User: How does an antibody grip a surface where acidic and basic side chains sit among aromatic and aliphatic ones, across helices and a neighbouring loop? The target is a VRR-NUC domain-containing protein from Acetobacter, and the binder is an antibody Fv.

Target: MSQHEEDRLHTFIWKAMQFMLPDDAVAWSNENRQCGPREGFRRKQRGCVPGVPDMVVNWKGRPLYIEIKTPKGTVSKVQRDMHKRLKAAGAAVAICRSLEDVVYFLETHDVPLKGAVMA

Starting Fv: VH: QVQLVQSGAEVKKPGSSVKVSCKASGGTFSDSFISWVRQAPGQGLEYLGWINLEEGRRKYNEKFKGRVTITADKSTSTAYMELSSLRSEDTAVYYCARHEQEPDSPRPSIVYWGQGTMVTVSS VL: DVVMTQSPLSLPVTLGQPASISCRSSQSLLLLFGVIERYWFQQRPGQSPRRLIYKDSNRASGVPDRFSGSGSGTDFTLKISRVEAEDVGVYYCMQERSSRQTFGQGTKLEIK

Folding the sequences together gives this model.
Amino acid sequence: MSQHEEDRLHTFIWKAMQFMLPDDAVAWSNENRQCGPREGFRRKQRGCVPGVPDMVVNWKGRPLYIEIKTPKGTVSKVQRDMHKRLKAAGAAVAICRSLEDVVYFLETHDVPLKGAVMA
Amino acid sequence: QVQLVQSGAEVKKPGSSVKVSCKASGGTFSDSFISWVRQAPGQGLEYLGWINLEEGRRKYNEKFKGRVTITADKSTSTAYMELSSLRSEDTAVYYCARHEQEPDSPRPSIVYWGQGTMVTVSS
Amino acid sequence: DVVMTQSPLSLPVTLGQPASISCRSSQSLLLLFGVIERYWFQQRPGQSPRRLIYKDSNRASGVPDRFSGSGSGTDFTLKISRVEAEDVGVYYCMQERSSRQTFGQGTKLEIK
Repeated sequence: MSQHEEDRLHTFIWKAMQFMLPDDAVAWSNENRQCGPREGFRRKQRGCVPGVPDMVVNWKGRPLYIEIKTPKGTVSKVQRDMHKRLKAAGAAVAICRSLEDVVYFLETHDVPLKGAVMA
Repeated sequence: QVQLVQSGAEVKKPGSSVKVSCKASGGTFSDSFISWVRQAPGQGLEYLGWINLEEGRRKYNEKFKGRVTITADKSTSTAYMELSSLRSEDTAVYYCARHEQEPDSPRPSIVYWGQGTMVTVSS
Repeated sequence: DVVMTQSPLSLPVTLGQPASISCRSSQSLLLLFGVIERYWFQQRPGQSPRRLIYKDSNRASGVPDRFSGSGSGTDFTLKISRVEAEDVGVYYCMQERSSRQTFGQGTKLEIK
């Protein structure tokens, strides 16, 4: 059930981000669910690219990509290759296994999070 | 194995500047950080700031913002800390510290410390 | 500004006896997201600091199991179950929030 656990983590993080992100940040999730060959072909024809991270936060002209994994989830070669390409293109990319990882990533990139003071 | 080697001791006059280097060797971590911490004689540890070696992104302790400049040379894996307008209370051992991911955590933590660089500020 | 307060500042201990060092953050606990990471460092005389405990309770590699860490709220504690001669030195707590570090004043551990 690692995909189900990962989906729950993704949803939890997304909901939390709605409370934390500053008003001048724009964020969304990318659909990455597995599909059959016919749907995969259609997605490719429309410009979907394998290995794109699960979420992006755009703030002050820089995209900050977030790859969601469970604590034991592995990052595929396709994902690692895409992460390198995104960084080379000027984006920030992080693998995040918890909401705490996401907060760390955004704060160290100077995103001013609402109410991000912790125990 | 990972090593942090710092430049040698310096003796400086008040009002001058000092630049300490920290060369990282071994290990490969594109998103690792170097932080700088100082210790005045007989005193505790005091944080100065950090720099990401790959991106050059940096932050400073507000206490030192305006006097401290942290830079990096990615091609040599070397970080630098420059402190300007030196005063006698800046006499300290200056350490660099390397942050790396632990096997069980994606957030980096301090793992390695340099040997320290003594900076003495006296007339 | 966050202040980290260690107690005690001087800790004379008889060999083989337990020792305990506490650290308190001045930062108020808020019900919010994010992480404050808490560490213990050991600095033996004439040496660079060495990481003992990271993230409240994880022992760093090569640290004996007589060292343990725990934390609750704004407080966290380093314990040594049986002090040995090699444990002489200064111990620092540190709080890290998104790479901003704040150190305690240090606790000097000495053998009586």

Reply: It has to cover nonpolar surface while finding partners for the charges it buries. All structures and outcomes here are computed rather than measured, so real binding may differ. Numbering is sequential along each chain, not by an antibody scheme. Binder residues are marked heavy or light, and the rest are the target's. Each variant is compared with the reference, the best design so far.

User: What does light S98N do to the starting design?

Reply: It ranks lower. Light S98 hydrogen bonds to target E107. The longer asparagine may fit that spot poorly, but the complex is too uncertain to tell.

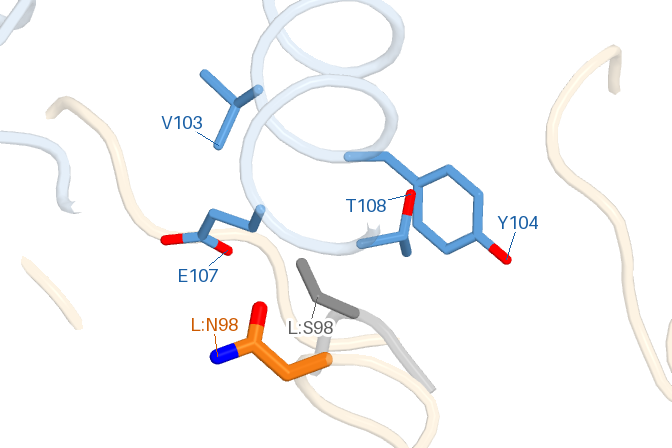
Light S98N near target Y104 and E107, with the old side chain gray, the new one orange and target residues blue. Here and below, any dashes link polar atoms that lie close in one sampled model; a bond that most other predictions lack is treated as absent in the text.

User: What about heavy R57V, P106V and V111A with light F33G?

Reply: Computed binding goes down. In the reference, heavy R57 hydrogen bonds to target H109 and the T108 backbone, heavy P106 rests against R97 and D101, and light F33 meets the nonpolar A16, M20, L99 and M118. Heavy V111 has no stable contact. Valine cannot make arginine's hydrogen bonds, nor can glycine replace a ring, but without a reliable structure the blame stays shared.

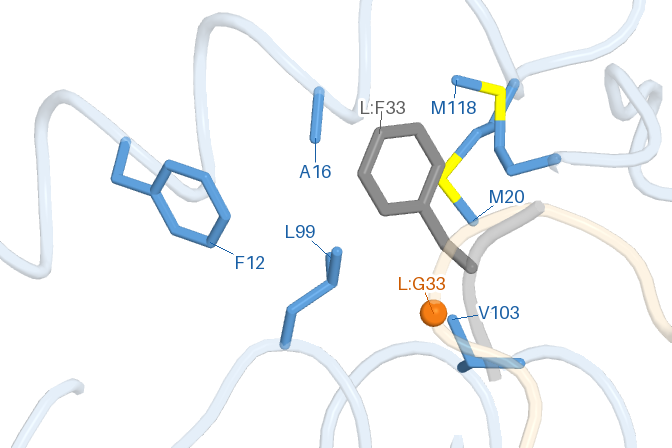
Light F33G near target A16, M20, L99 and M118.

User: And light R97Y alone?

Reply: This ranks below the reference. Light R97 forms a salt bridge with target E107, so losing the positive charge is a plausible cause, though the tyrosine's placement is uncertain.

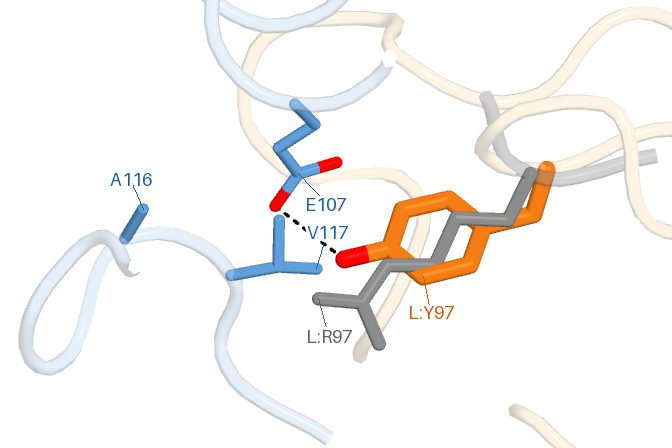
Light R97Y near target E107, A116 and V117.

User: How does heavy P108F fare?

Reply: It ranks far higher and becomes the reference. In CDR-H3, the proline lies against target Y104, whereas phenylalanine makes a backbone hydrogen bond to it. Heavy D104 gains a salt bridge with target R80 and contact with I95, and heavy P106 reaches F105. Light L32 loses contact with V117, and light S99 its hydrogen bond to Y104. Replacing proline frees the backbone and supplies an amide hydrogen, which may matter more than the ring itself.

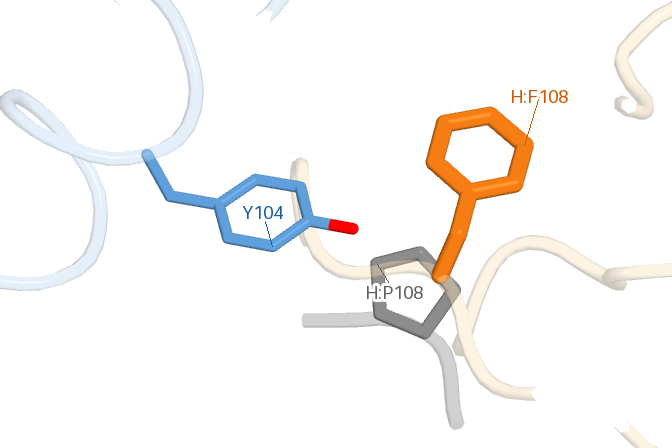
Heavy P108F beside target Y104.

User: What happens with heavy R107N plus light L31I, L32R and F33Y?

Reply: Computed binding drops sharply. Heavy position 107 keeps touching target Y104 but loses salt bridges to E100 and D101, a likely cost on this acidic helix. Light position 33 trades M20 and L99 for V103 and V117, light R32 meets A116, and light I31 has no lasting contact. Heavy F108 gains T108, while heavy D104 loses I95.

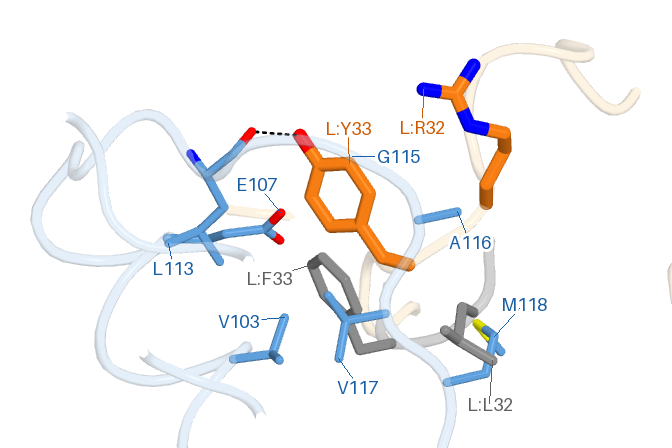
Light F33Y and L32R near target V103, G115, A116 and V117.

User: And light L29H, L30V, F33Y and S99T?

Reply: The variant ranks higher, and all four swaps carry forward. The contacts do not explain why. Light Y33 keeps target G115 but loses M20 and L99, light positions 30 and 99 give up faint contacts with V117 and T108, and light position 29 has no regular partner before or after.

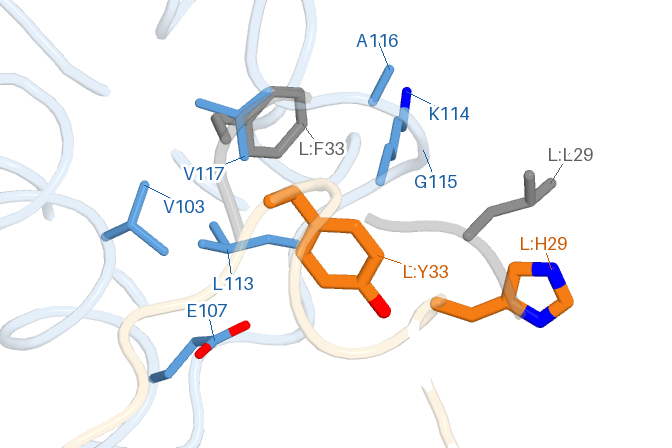
Light F33Y and L29H near target V103 and the loop from L113 to V117.

User: What of heavy R57I and F108P with light L32P and R97Y?

Reply: It ranks far lower, with no dependable placement on the target. The swaps remove the heavy arginine that bonds to T108 and H109 and the light arginine that pairs with E107. They also restore proline where heavy F108 bonds to Y104 through the backbone. Any of these could hurt, whereas light L32 has no stable contact to lose.

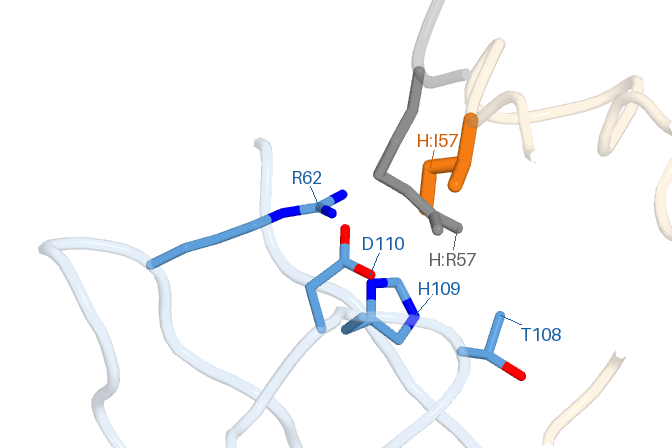
Heavy R57I near target R62, T108, H109 and D110.

User: Suppose heavy R57I and F108P come with light D56N and Q101Y instead?

Reply: Computed binding again falls steeply, and the structure is uncertain. Neither light position holds the target in the reference, so suspicion falls on the shared heavy swaps and the hydrogen bonds they endanger.

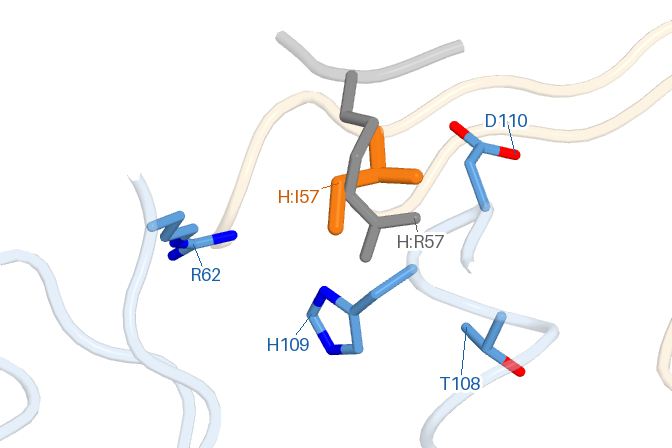
Heavy R57I beside target T108 and H109, with R62 and D110 nearby.

User: How about heavy E55D, K59N and P106I with light V35Y?

Reply: That ranks far below the reference. Heavy D55 keeps the salt bridge to target R62, but heavy N59 has only a hydrogen bond to D110 where lysine has a salt bridge. Heavy I106 adds A94, heavy W50 gains T108, and light Y35 keeps E100 but loses Y104. Heavy D104 loses its hold on target R80, I95 and R97, perhaps because heavy P106 helps shape the loop.

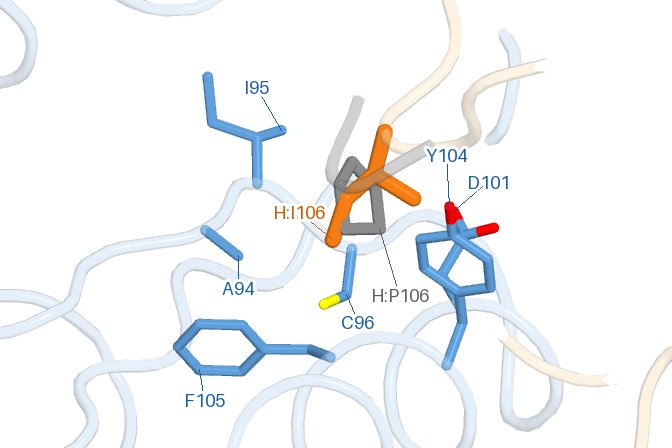
Heavy P106I near target A94, D101, Y104 and F105.

User: What comes of heavy L53I with light L32P, G34A and R38H?

Reply: Computed binding goes up, making this the reference. Light P32 meets target G115, where leucine has no steady partner, and light L31 now lies against L113, G115 and A116. Light position 34 still only grazes V103, and the other two swapped positions make no stable contact. Proline may brace CDR-L1 against the target's loop, but no swap is tested alone.

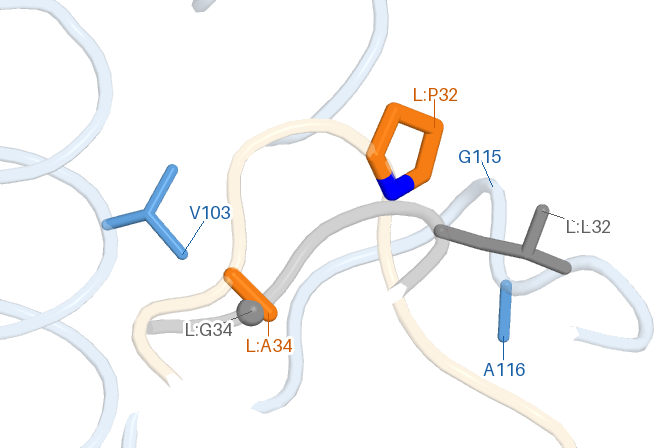
Light L32P and G34A near target V103, G115 and A116.

User: And light S98D by itself?

Reply: It ranks lower. Aspartate still touches target E107, but replaces serine's hydrogen bond with a negative charge beside another, so repulsion is the likely reason. Light L31 also loses A116.

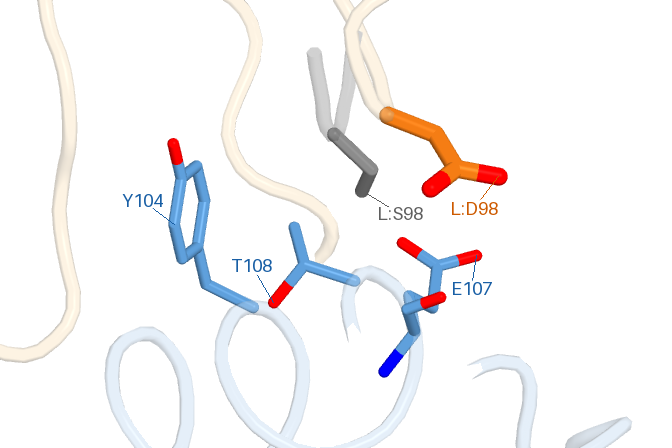
Light S98D near target Y104, E107 and T108.

User: What do light V30A, A34G, V35L and S98F do?

Reply: They bring computed binding down. The Fv shifts, and light position 30 loses the backbone hydrogen bond to target V117 and the A119 contact it has in the reference. Light F98 touches E107 without serine's hydrogen bond, and light G34 brushes E100 instead of V103. Light Y33, L35 and F98 gather on V103, but light position 35 leaves Y104 and light L31 leaves L113, G115 and A116. The new packing apparently does not repay those losses.

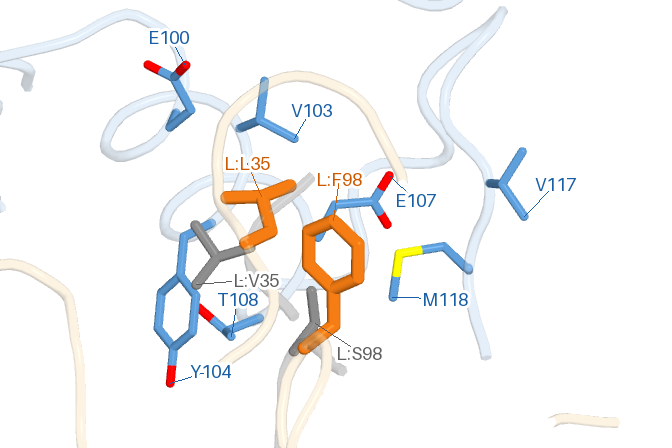
Light S98F and V35L near target E100, V103, Y104 and E107.

User: Where does heavy P103D land?

Reply: It ranks lower. Neither side chain holds the target, so the effect is probably indirect, through the shape of CDR-H3. Heavy D104 gains a salt bridge to target R97, while heavy P106 loses Y104 and light L31 loses A116.

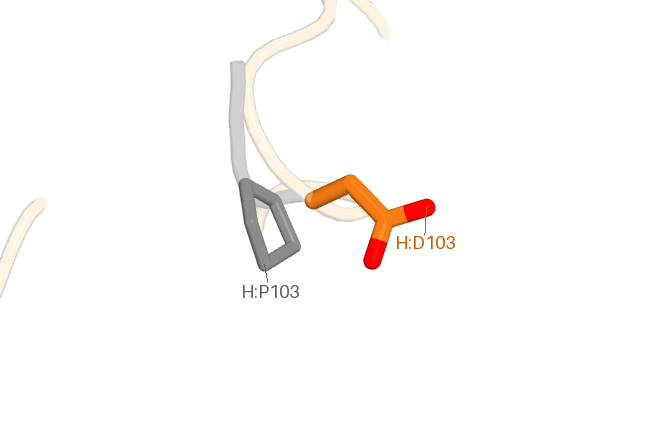
Heavy P103D, with no target residue close enough to draw.

User: What about heavy R57Q, S105F and R107H with light Y33G?

Reply: Computed binding goes far down, and the new contacts cannot be reliably placed. In the reference, heavy R57 bonds to the target's T108 backbone, heavy S105 skims I95, heavy R107 pairs with D101, and light Y33 covers F12, L99 and E100. Removing both arginines and the tyrosine probably undoes several anchors at once.

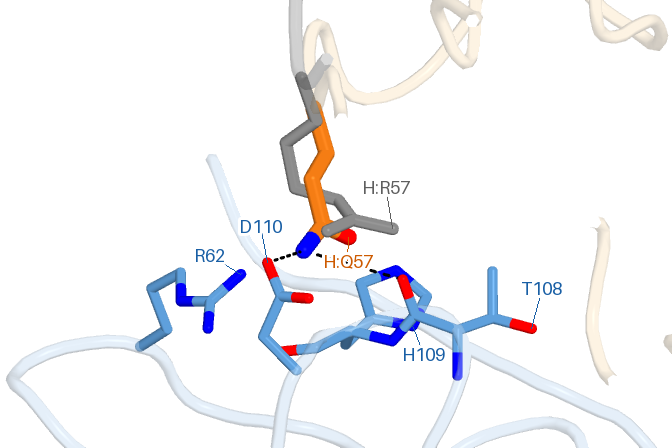
Heavy R57Q near target R62, T108, H109 and D110.

User: And light E37Y?

Reply: It ranks much lower, although neither residue steadily contacts the target. Light V35 loses Y104, yet heavy D31 and D104 gain salt bridges to target K87 and R97, and heavy R107 bonds to the E100 backbone. These changes do not explain so large a fall.

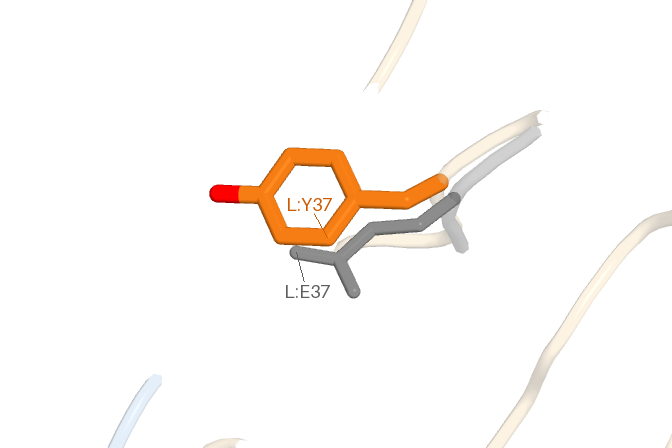
Light E37Y, with no target residue within drawing range.

User: How do heavy E55A, R57K and D104K with light S28H compare?

Reply: Computed binding goes down a long way. Heavy A55 loses the salt bridge to target R62, and heavy K104 leaves R80 and I95 for R97. Heavy K57 pairs with D110 instead of holding T108 and H109. Light H28 only brushes M118 and A119, where serine shares a backbone hydrogen bond with A119. Heavy P106 also loses Y104 and F105. Removing two acids that face arginines plausibly contributes.

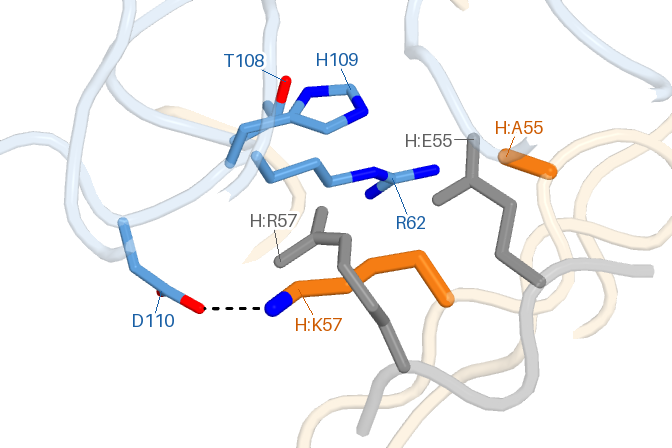
Heavy R57K and E55A near target R62, T108, H109 and D110.

User: Which design is best overall?

Reply: The one carrying heavy L53I and P108F with light L29H, L30V, L32P, F33Y, G34A, R38H and S99T. It ranks far higher than the start, and its interface is confidently predicted.

Final Fv: VH: QVQLVQSGAEVKKPGSSVKVSCKASGGTFSDSFISWVRQAPGQGLEYLGWINIEEGRRKYNEKFKGRVTITADKSTSTAYMELSSLRSEDTAVYYCARHEQEPDSPRFSIVYWGQGTMVTVSS VL: DVVMTQSPLSLPVTLGQPASISCRSSQSHVLPYAVIEHYWFQQRPGQSPRRLIYKDSNRASGVPDRFSGSGSGTDFTLKISRVEAEDVGVYYCMQERSTRQTFGQGTKLEIK

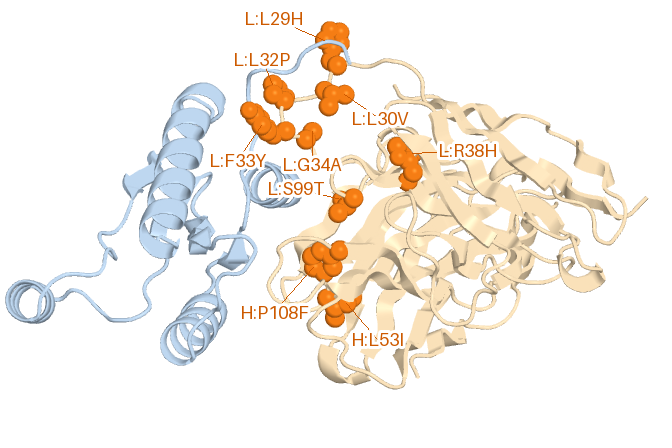
The whole final complex, with the target pale blue, the binder pale orange and side chains that differ from the start as orange spheres.

User: So what does this target want from a binder?

Reply: The predictions favor CDR-H3 seated on the helix bearing target Y104. The clearest evidence is for phenylalanine over proline at heavy 108, with its backbone hydrogen bond. Mostly from grouped swaps, they also favor proline at heavy 106 and matched charges: acidic heavy E55 and D104 facing target R62 and R80, and basic heavy K59 and R107 facing D110 and D101. Heavy R57 adds a hydrogen bond to the T108 backbone, despite lying near the like charge of R62.

On the light chain, they favor backbone pairing of light S28 and V30 with target A119 and V117, nonpolar light L31 and P32 around G115, an aromatic at light 33, a compact valine at light 35, and a small hydroxyl at light 98 for E107. They argue against asparagine or aspartate at light 98, and against removing interface arginines. Positions without direct contact need care too, since aspartate at heavy 103 and tyrosine at light 37 each lower computed binding.